# Side-chain swaps in a minibinder against a Rhodospirillales host attachment protein

The target is a host attachment protein from Rhodospirillales, or possibly one domain of it.

Target sequence: MKPVRSWIVVADGAHARILENDGPGKGLSPLPEEEKHHSHRPTREINADRPGRTHDRLGPGRHAMEPPSDAHRQEKQRFAAKLAERLNAAAAARSYDRLILVAPAKTLGDLRRGLSKETAAKVHAELAKDLTPLADAELPEHLEKVIAL

Starting binder: SQAEEELEDLMADVLEAAWDIVDEILPGDGEDYSEEELELVYEVLDIFARLRRRLRRKFLSGEATAEELQAELRRYHRRVRAEFRRRKEELERQ

Computed backbone of the complex, before any changes:
């Protein structure tokens, strides 16, 4: 039989990498394109450090905006949305059969909201952990309960 | 095909049902979730991952129609949601 191709997405609100498994006993192989997600999003564009005038939010005008933490949260949401778009496109191109999502719970929720129905149907398992700091060699022990590597 | 669409719908609905419950455990404006809250999330996601595999198998084997499996999902979702609401409330009373 043909092996089931699984993609394992390891992400948080700012980083993502995708590893591929081609069936039991085949282990994990990194995909080459995951680093490109950050090259076009300088951190300085997202920080609202101009809100140093933000006491105006509590002042008389209605020009005060949301706290700076909202801008940081929105950046994480945009990152997850772009990752979801990539996963949707790859599903439509039939690049994988199953999807395993590994990310903090908030990132998983953001990602889920952006998945097409086709992609959502391929989600085999979710692990609500931030494993982005781990080396690829450390991942199998965390994944064996959801996929046979 | 019609069968492929039905399976896709069912599988996507399982994911949505799981997240309906997770969103209640982790309210959207919360910043610091306890280890206990995150453990509930792990349990819900694991429960629905196993349910997903069971329902997929029943569909592909012809054991049940898509309509029957959707009804099974709705019943299971209600039961699990009620259980985890109680567990979340107990956790908050601590």
């Amino acid at each position: 039989m043909k092996p089931v191709r699984s993609w394992i997405v390891v992400a948080d609100g700012a980083h993502a990498r995708i590893l591929e498994n081609d069936g039991p006993g085949k282990g994990l192989s990194p995909l080459p394109e995951e680093e490109k997600h950050h090259s076009h999003r300088p951190t300085r564009e997202i920080n609202a450090d101009r809100p140093g005038r933000t006491h105006d939010r509590l002042g008389p005008g209605r020009h005060a905006m949301e706290p700076p933490s909202d801008a940081h949260r929105q950046e994480k949401q945009r990152f997850a949305a772009k990752l979801a778009e990539r996963l949707n496109a790859a599903a439509a191109a039939r690049s994988y059969d199953r999807l395993i999502l590994v990310a903090p719970a908030k990132t998983l929720g953001d990602l889920r909201r952006g998945l097409s129905k086709e992609t959502a149907a391929k989600v085999h398992a979710e692990l609500a952990k931030d494993l982005t700091p781990l080396a690829d060699a450390e991942l199998p022990e965390h994944l064996e309960k959801v996929i046979a590597l | 095909s019609q069968a492929e669409e039905e399976l896709e719908d069912l599988m996507a609905d399982v994911l949505e049902a799981a997240w309906d419950i997770v969103d209640e455990i982790l309210p959207g404006d919360g910043e610091d979730y306890s280890e206990e809250e995150l453990e509930l999330v792990y349990e819900v996601l694991d429960i629905f991952a196993r349910l997903r595999r069971r329902l997929r198998r029943k569909f592909l084997s012809g054991e049940a129609t898509a309509e029957e499996l959707q009804a099974e999902l709705r019943r299971y979702h209600r039961r699990v949601r009620a259980e985890f609401r109680r567990r979340k409330e107990e956790l908050e009373r601590q």

All structures and outcomes here are computed predictions, with no binding measured.

## L15A

The starting binder is our template. Its L15, in helix 1, rests against target R112, A120 and V123. Swapping it for alanine is predicted to impair binding severely. The mutant has no reliable placement on the target, probably because a methyl group cannot fill the space leucine occupies.

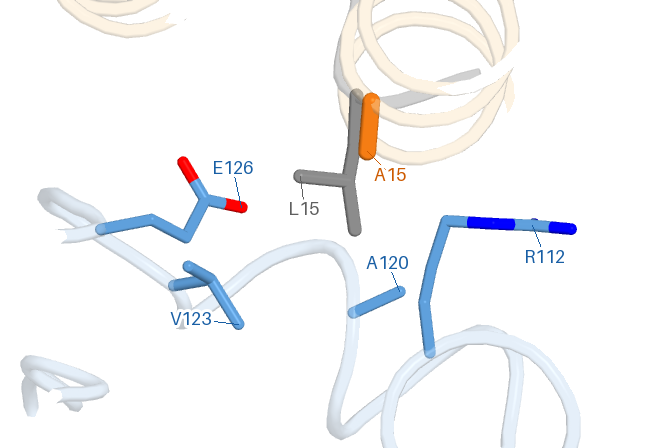
L15A near target R112, A120, V123 and E126, with the old side chain gray, the new one orange and target residues blue. In every panel, a dashed line is a polar contact in that particular model; some don't hold up in repeat predictions, and the text doesn't count them.

## W19I

Binder W19, also in helix 1, touches target L108, G109, R112 and E126, and hydrogen-bonds to E126. The isoleucine mutant scores far below the template. No convincing complex emerges, plausibly because isoleucine has neither a flat ring nor a side-chain hydrogen-bond donor.

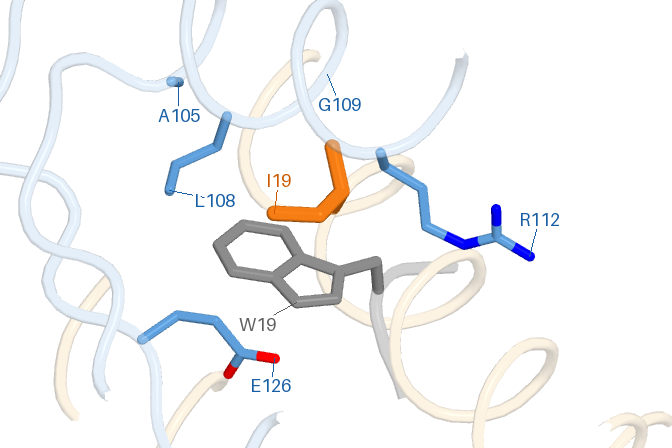
W19I with target A105, L108, G109, R112 and E126.

## R53F

In helix 2, binder R53 lies against target H124. The calculation strongly disfavors phenylalanine here, and the binding mode becomes uncertain. The original contact alone does not explain so large an effect.

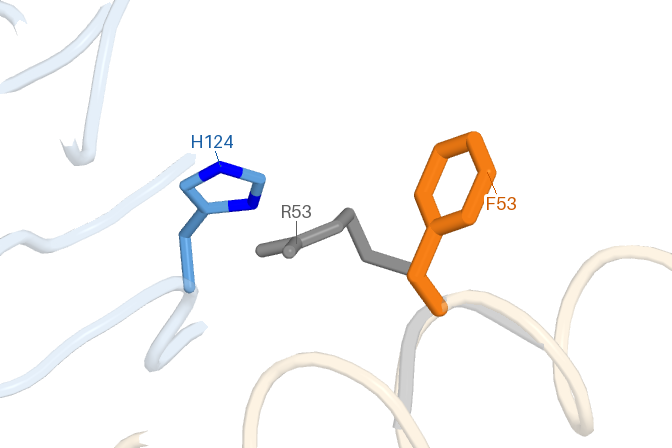
R53F overlaid on the template's pose, beside target H124.

## R52F

The neighboring binder residue, R52, hydrogen-bonds to the backbone of target A121 and V123 and leans on V123 and H124. With phenylalanine in its place, the mutant greatly underperforms in silico and cannot be placed reliably. The likely cause is that phenylalanine has no donors to offer backbone carbonyls.

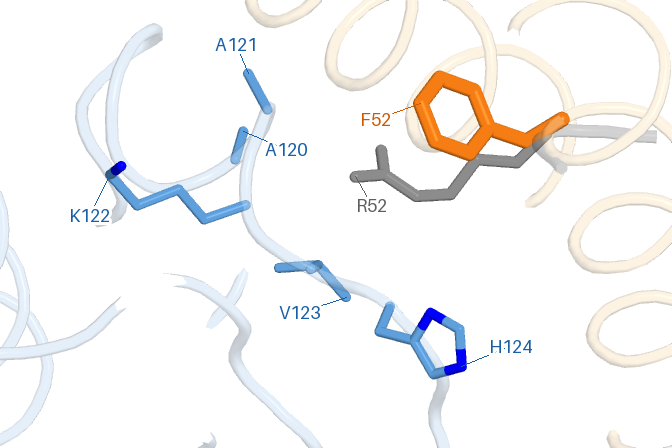
R52F overlaid on the template's pose, with target A120 through H124.

## W19M

Methionine replaces binder W19, whose ring spans target L108, G109, R112 and E126. The swap is predicted to be very harmful, leaving no trustworthy pose. A flexible, nonpolar chain presumably replaces neither the rigid ring nor its hydrogen bond.

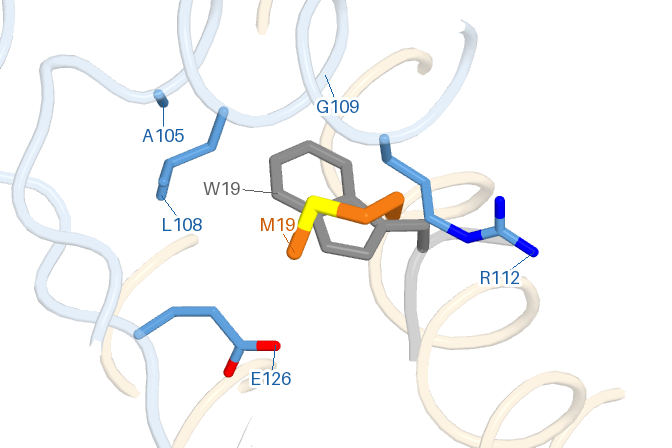
W19M with target A105, L108, G109, R112 and E126.

## Y42R

Binder Y42, in helix 2, touches target A128 and hydrogen-bonds to its backbone. An arginine here scores far below the template, with no well-defined complex. Arginine can also donate hydrogen bonds, so its reach or its positive charge near target K129 may be the problem.

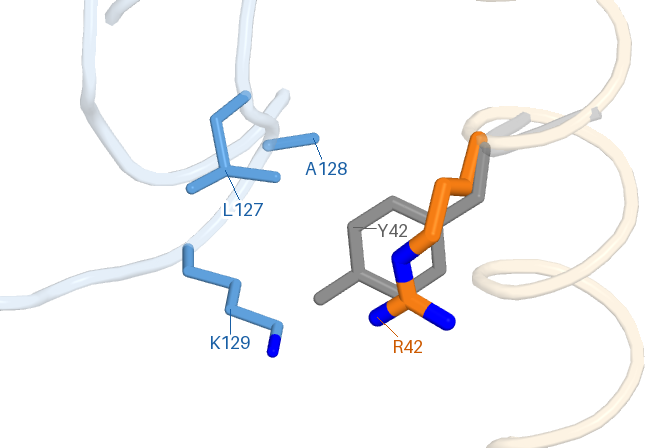
Y42R overlaid on the template's pose, with target L127, A128 and K129.

## A49H

Binder A49, in helix 2, only grazes target H124. Enlarging it to histidine is heavily disfavored by the calculation. There is no dependable pose to inspect, but the ring may crowd a spot where the helix passes close to the target.

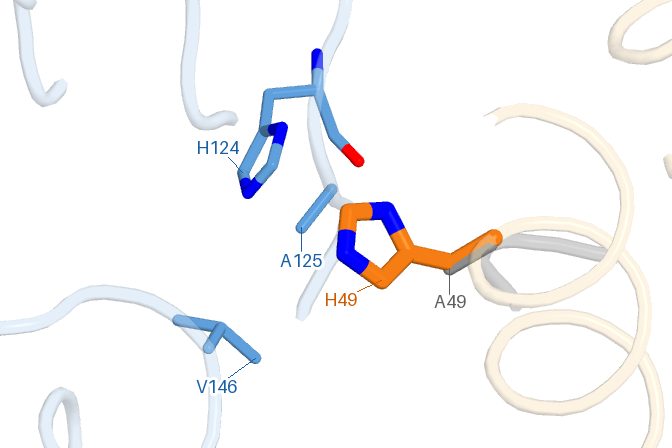
A49H overlaid on the template's pose, with target H124, A125 and V146.

## R52T

Threonine takes the place of binder R52, which bonds to the backbone of target A121 and V123. This is predicted to impair binding sharply, and the binder's position is unresolved. Threonine can donate a hydrogen bond but is probably too short to reach those carbonyls.

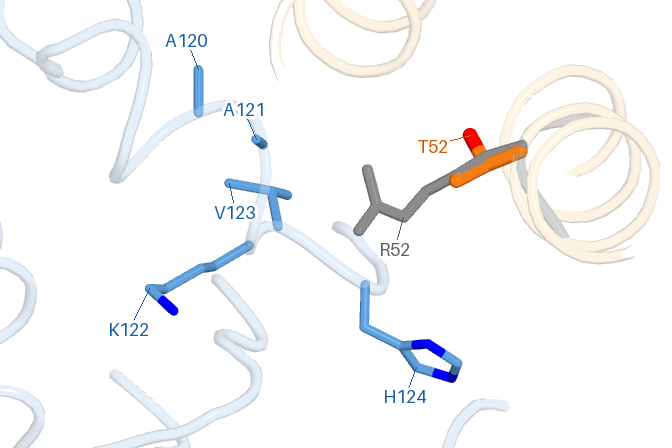
R52T overlaid on the template's pose, with target A120 through H124.

## L15D

Aspartate replaces binder L15 amid target R112, A120 and V123. The mutant underperforms badly in silico and yields no credible pose. Although R112 could offer a salt bridge, burying a carboxylate in this largely nonpolar patch likely costs more than it returns.

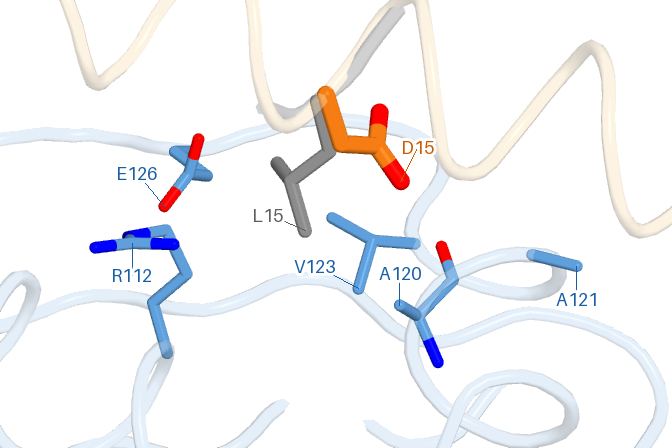
L15D overlaid on the template's pose, with target R112, A120, A121, V123 and E126.

## L45D

Binder L45, in helix 2, sits against target E126. Swapping it for aspartate is predicted to be very harmful. The complex is left undefined, perhaps because the swap removes packing surface and brings two negative charges together.

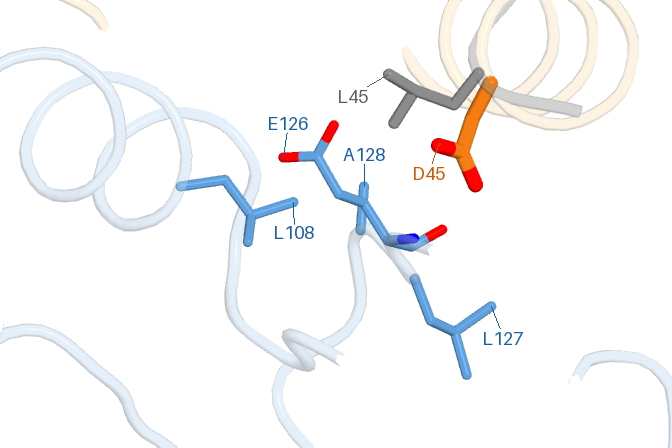
L45D overlaid on the template's pose, with target L108, E126, L127 and A128.

## W19L

Leucine stands in for binder W19, which covers target L108, G109 and R112 and bonds to E126. The mutant scores far below the template, which is still the starting binder. Its placement is unreliable, suggesting that hydrophobicity alone is insufficient at this position.

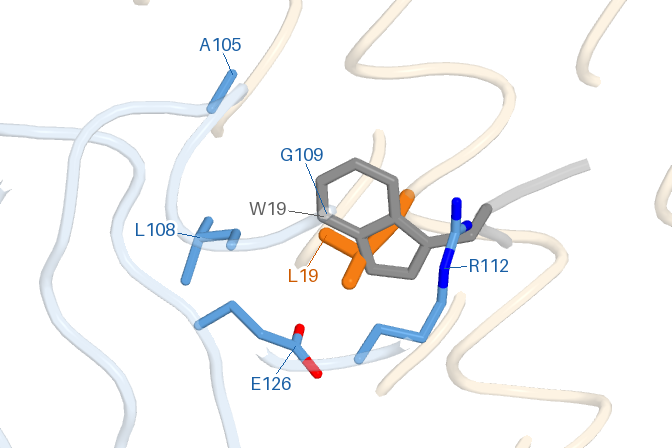
W19L with target A105, L108, G109, R112 and E126.

## E8I

Binder E8, in helix 1, touches target A121 and lies near the similarly charged E118. The isoleucine mutant outperforms the template in silico and becomes the new template.

I8 contacts target K117 as well as A121, and binder E16 gains a salt bridge to target R112. The benefit probably comes from relieving charge repulsion while adding nonpolar contact, since the stem of a lysine is itself a useful packing surface.

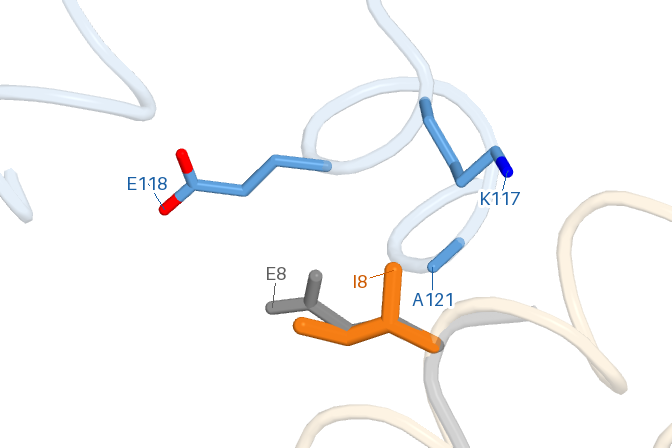
E8I with target K117, E118 and A121.

## W19I alongside I8

With I8 in place, binder W19 is again swapped for isoleucine at its site against target L108, G109, R112 and E126. The calculation strongly disfavors this mutant, so the template keeps W19.

I19 reaches only R112, and the E126 hydrogen bond is gone. Binder L26 gains a backbone hydrogen bond to target K106, but binder D23 loses a salt bridge to target R112, and binder R52 and R53 no longer pack against target V123 and H124, respectively. Position 19 thus appears to help seat both helices.

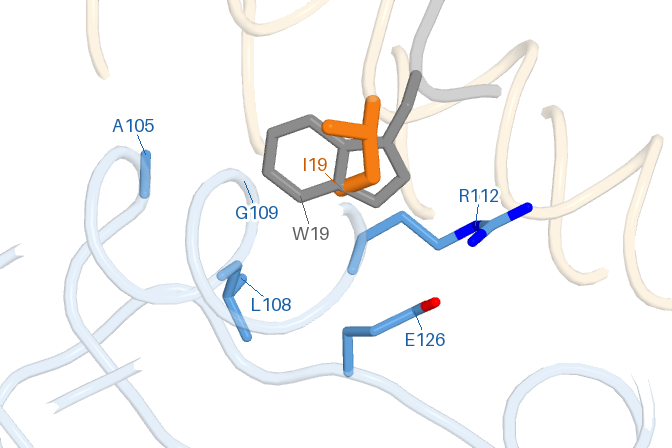
W19I with target A105, L108, G109, R112 and E126 drawn around it.

## I8L

Binder I8, resting on target K117 and A121, changes to its isomer leucine. The swap is predicted to impair binding greatly and is not kept. L8 retains A121 but loses K117. Isoleucine's branch near the backbone may fit this surface better, though the lost contact hardly accounts for the size of the drop.

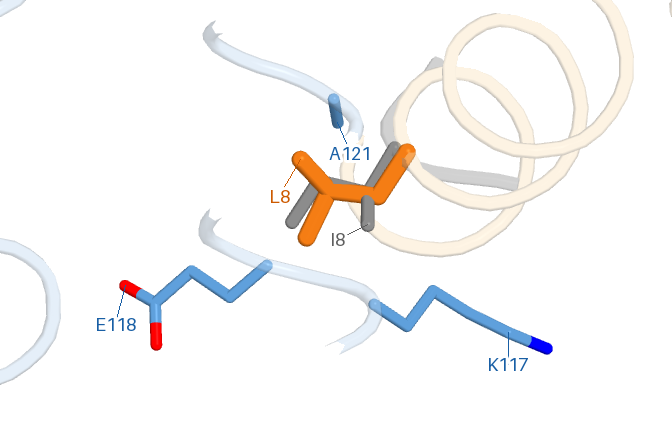
I8L with target K117, E118 and A121.

## W19H

Histidine replaces binder W19, which meets target L108, G109 and R112 and donates a hydrogen bond to E126. This mutant scores above the template, and H19 is carried forward with I8.

H19 gives up G109 but still lies against L108, R112 and E126 and keeps the hydrogen bond. Histidine and tryptophan share a flat ring bearing an NH, which isoleucine, leucine and methionine lack, so that feature seems to matter more than bulk. The contacts do not show why histidine comes out ahead of tryptophan.

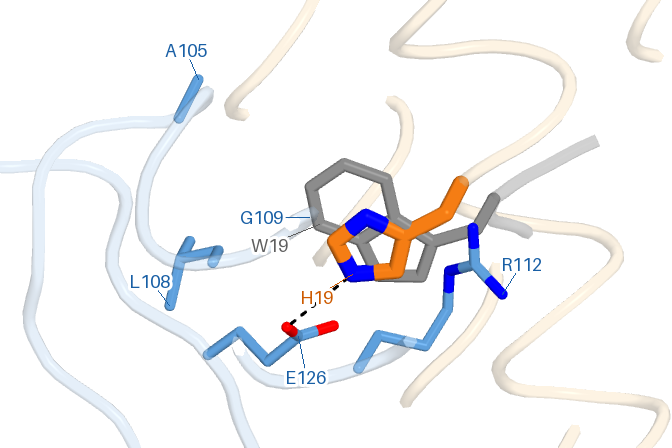
W19H with target A105, L108, G109, R112 and E126.

## Y42Q

In the current template, binder Y42 lies against target A128 and K129. A swap to glutamine is predicted to improve binding and joins the template.

Q42 hydrogen-bonds to the backbone of target E126 and A128 and touches L127, while binder D46 gains a salt bridge to target K145. Glutamine's neutral amide presents a donor and an acceptor side by side. That likely suits a strand's backbone better than tyrosine's hydroxyl or the donor-only tip of arginine.

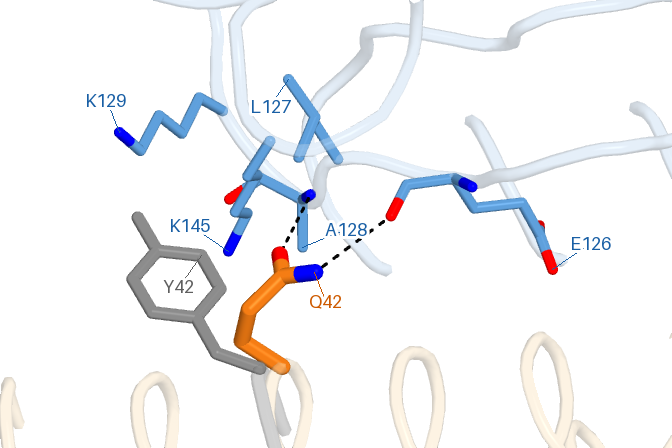
Y42Q with target E126, L127, A128, K129 and K145.

## E8I, W19H and Y42Q together

The best design of the series carries these three swaps. It scores far above the starting binder, and its interface is predicted with confidence.

Final binder: SQAEEELIDLMADVLEAAHDIVDEILPGDGEDYSEEELELVQEVLDIFARLRRRLRRKFLSGEATAEELQAELRRYHRRVRAEFRRRKEELERQ

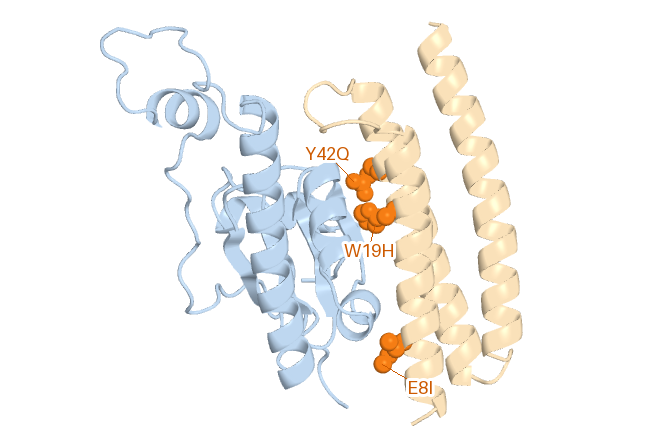
The final complex, with the target pale blue, the binder pale orange and the side chains from E8I, W19H and Y42Q as orange spheres.

## What this target wants from a binder

On binder helix 1, the predictions favor isoleucine at position 8 against target K117 and A121, and leucine at 15 against target R112, A120 and V123. At 19 they favor a ring that can hydrogen-bond to target E126, with histidine preferred to tryptophan.

On helix 2, they favor side chains that bond to the target's backbone: glutamine at 42 for E126 and A128, and arginine at 52 for A121 and V123. They also support keeping binder L45, A49 and R53, although each is compared with only one alternative.

The calculation disfavors acidic side chains at binder positions 8, 15 and 45, alanine at 15, and nonpolar chains without a ring at 19. It also argues against arginine at 42, histidine at 49, threonine at 52 and phenylalanine at 52 or 53. Even leucine for isoleucine at 8 is predicted to be costly, so shape deserves as much attention as polarity.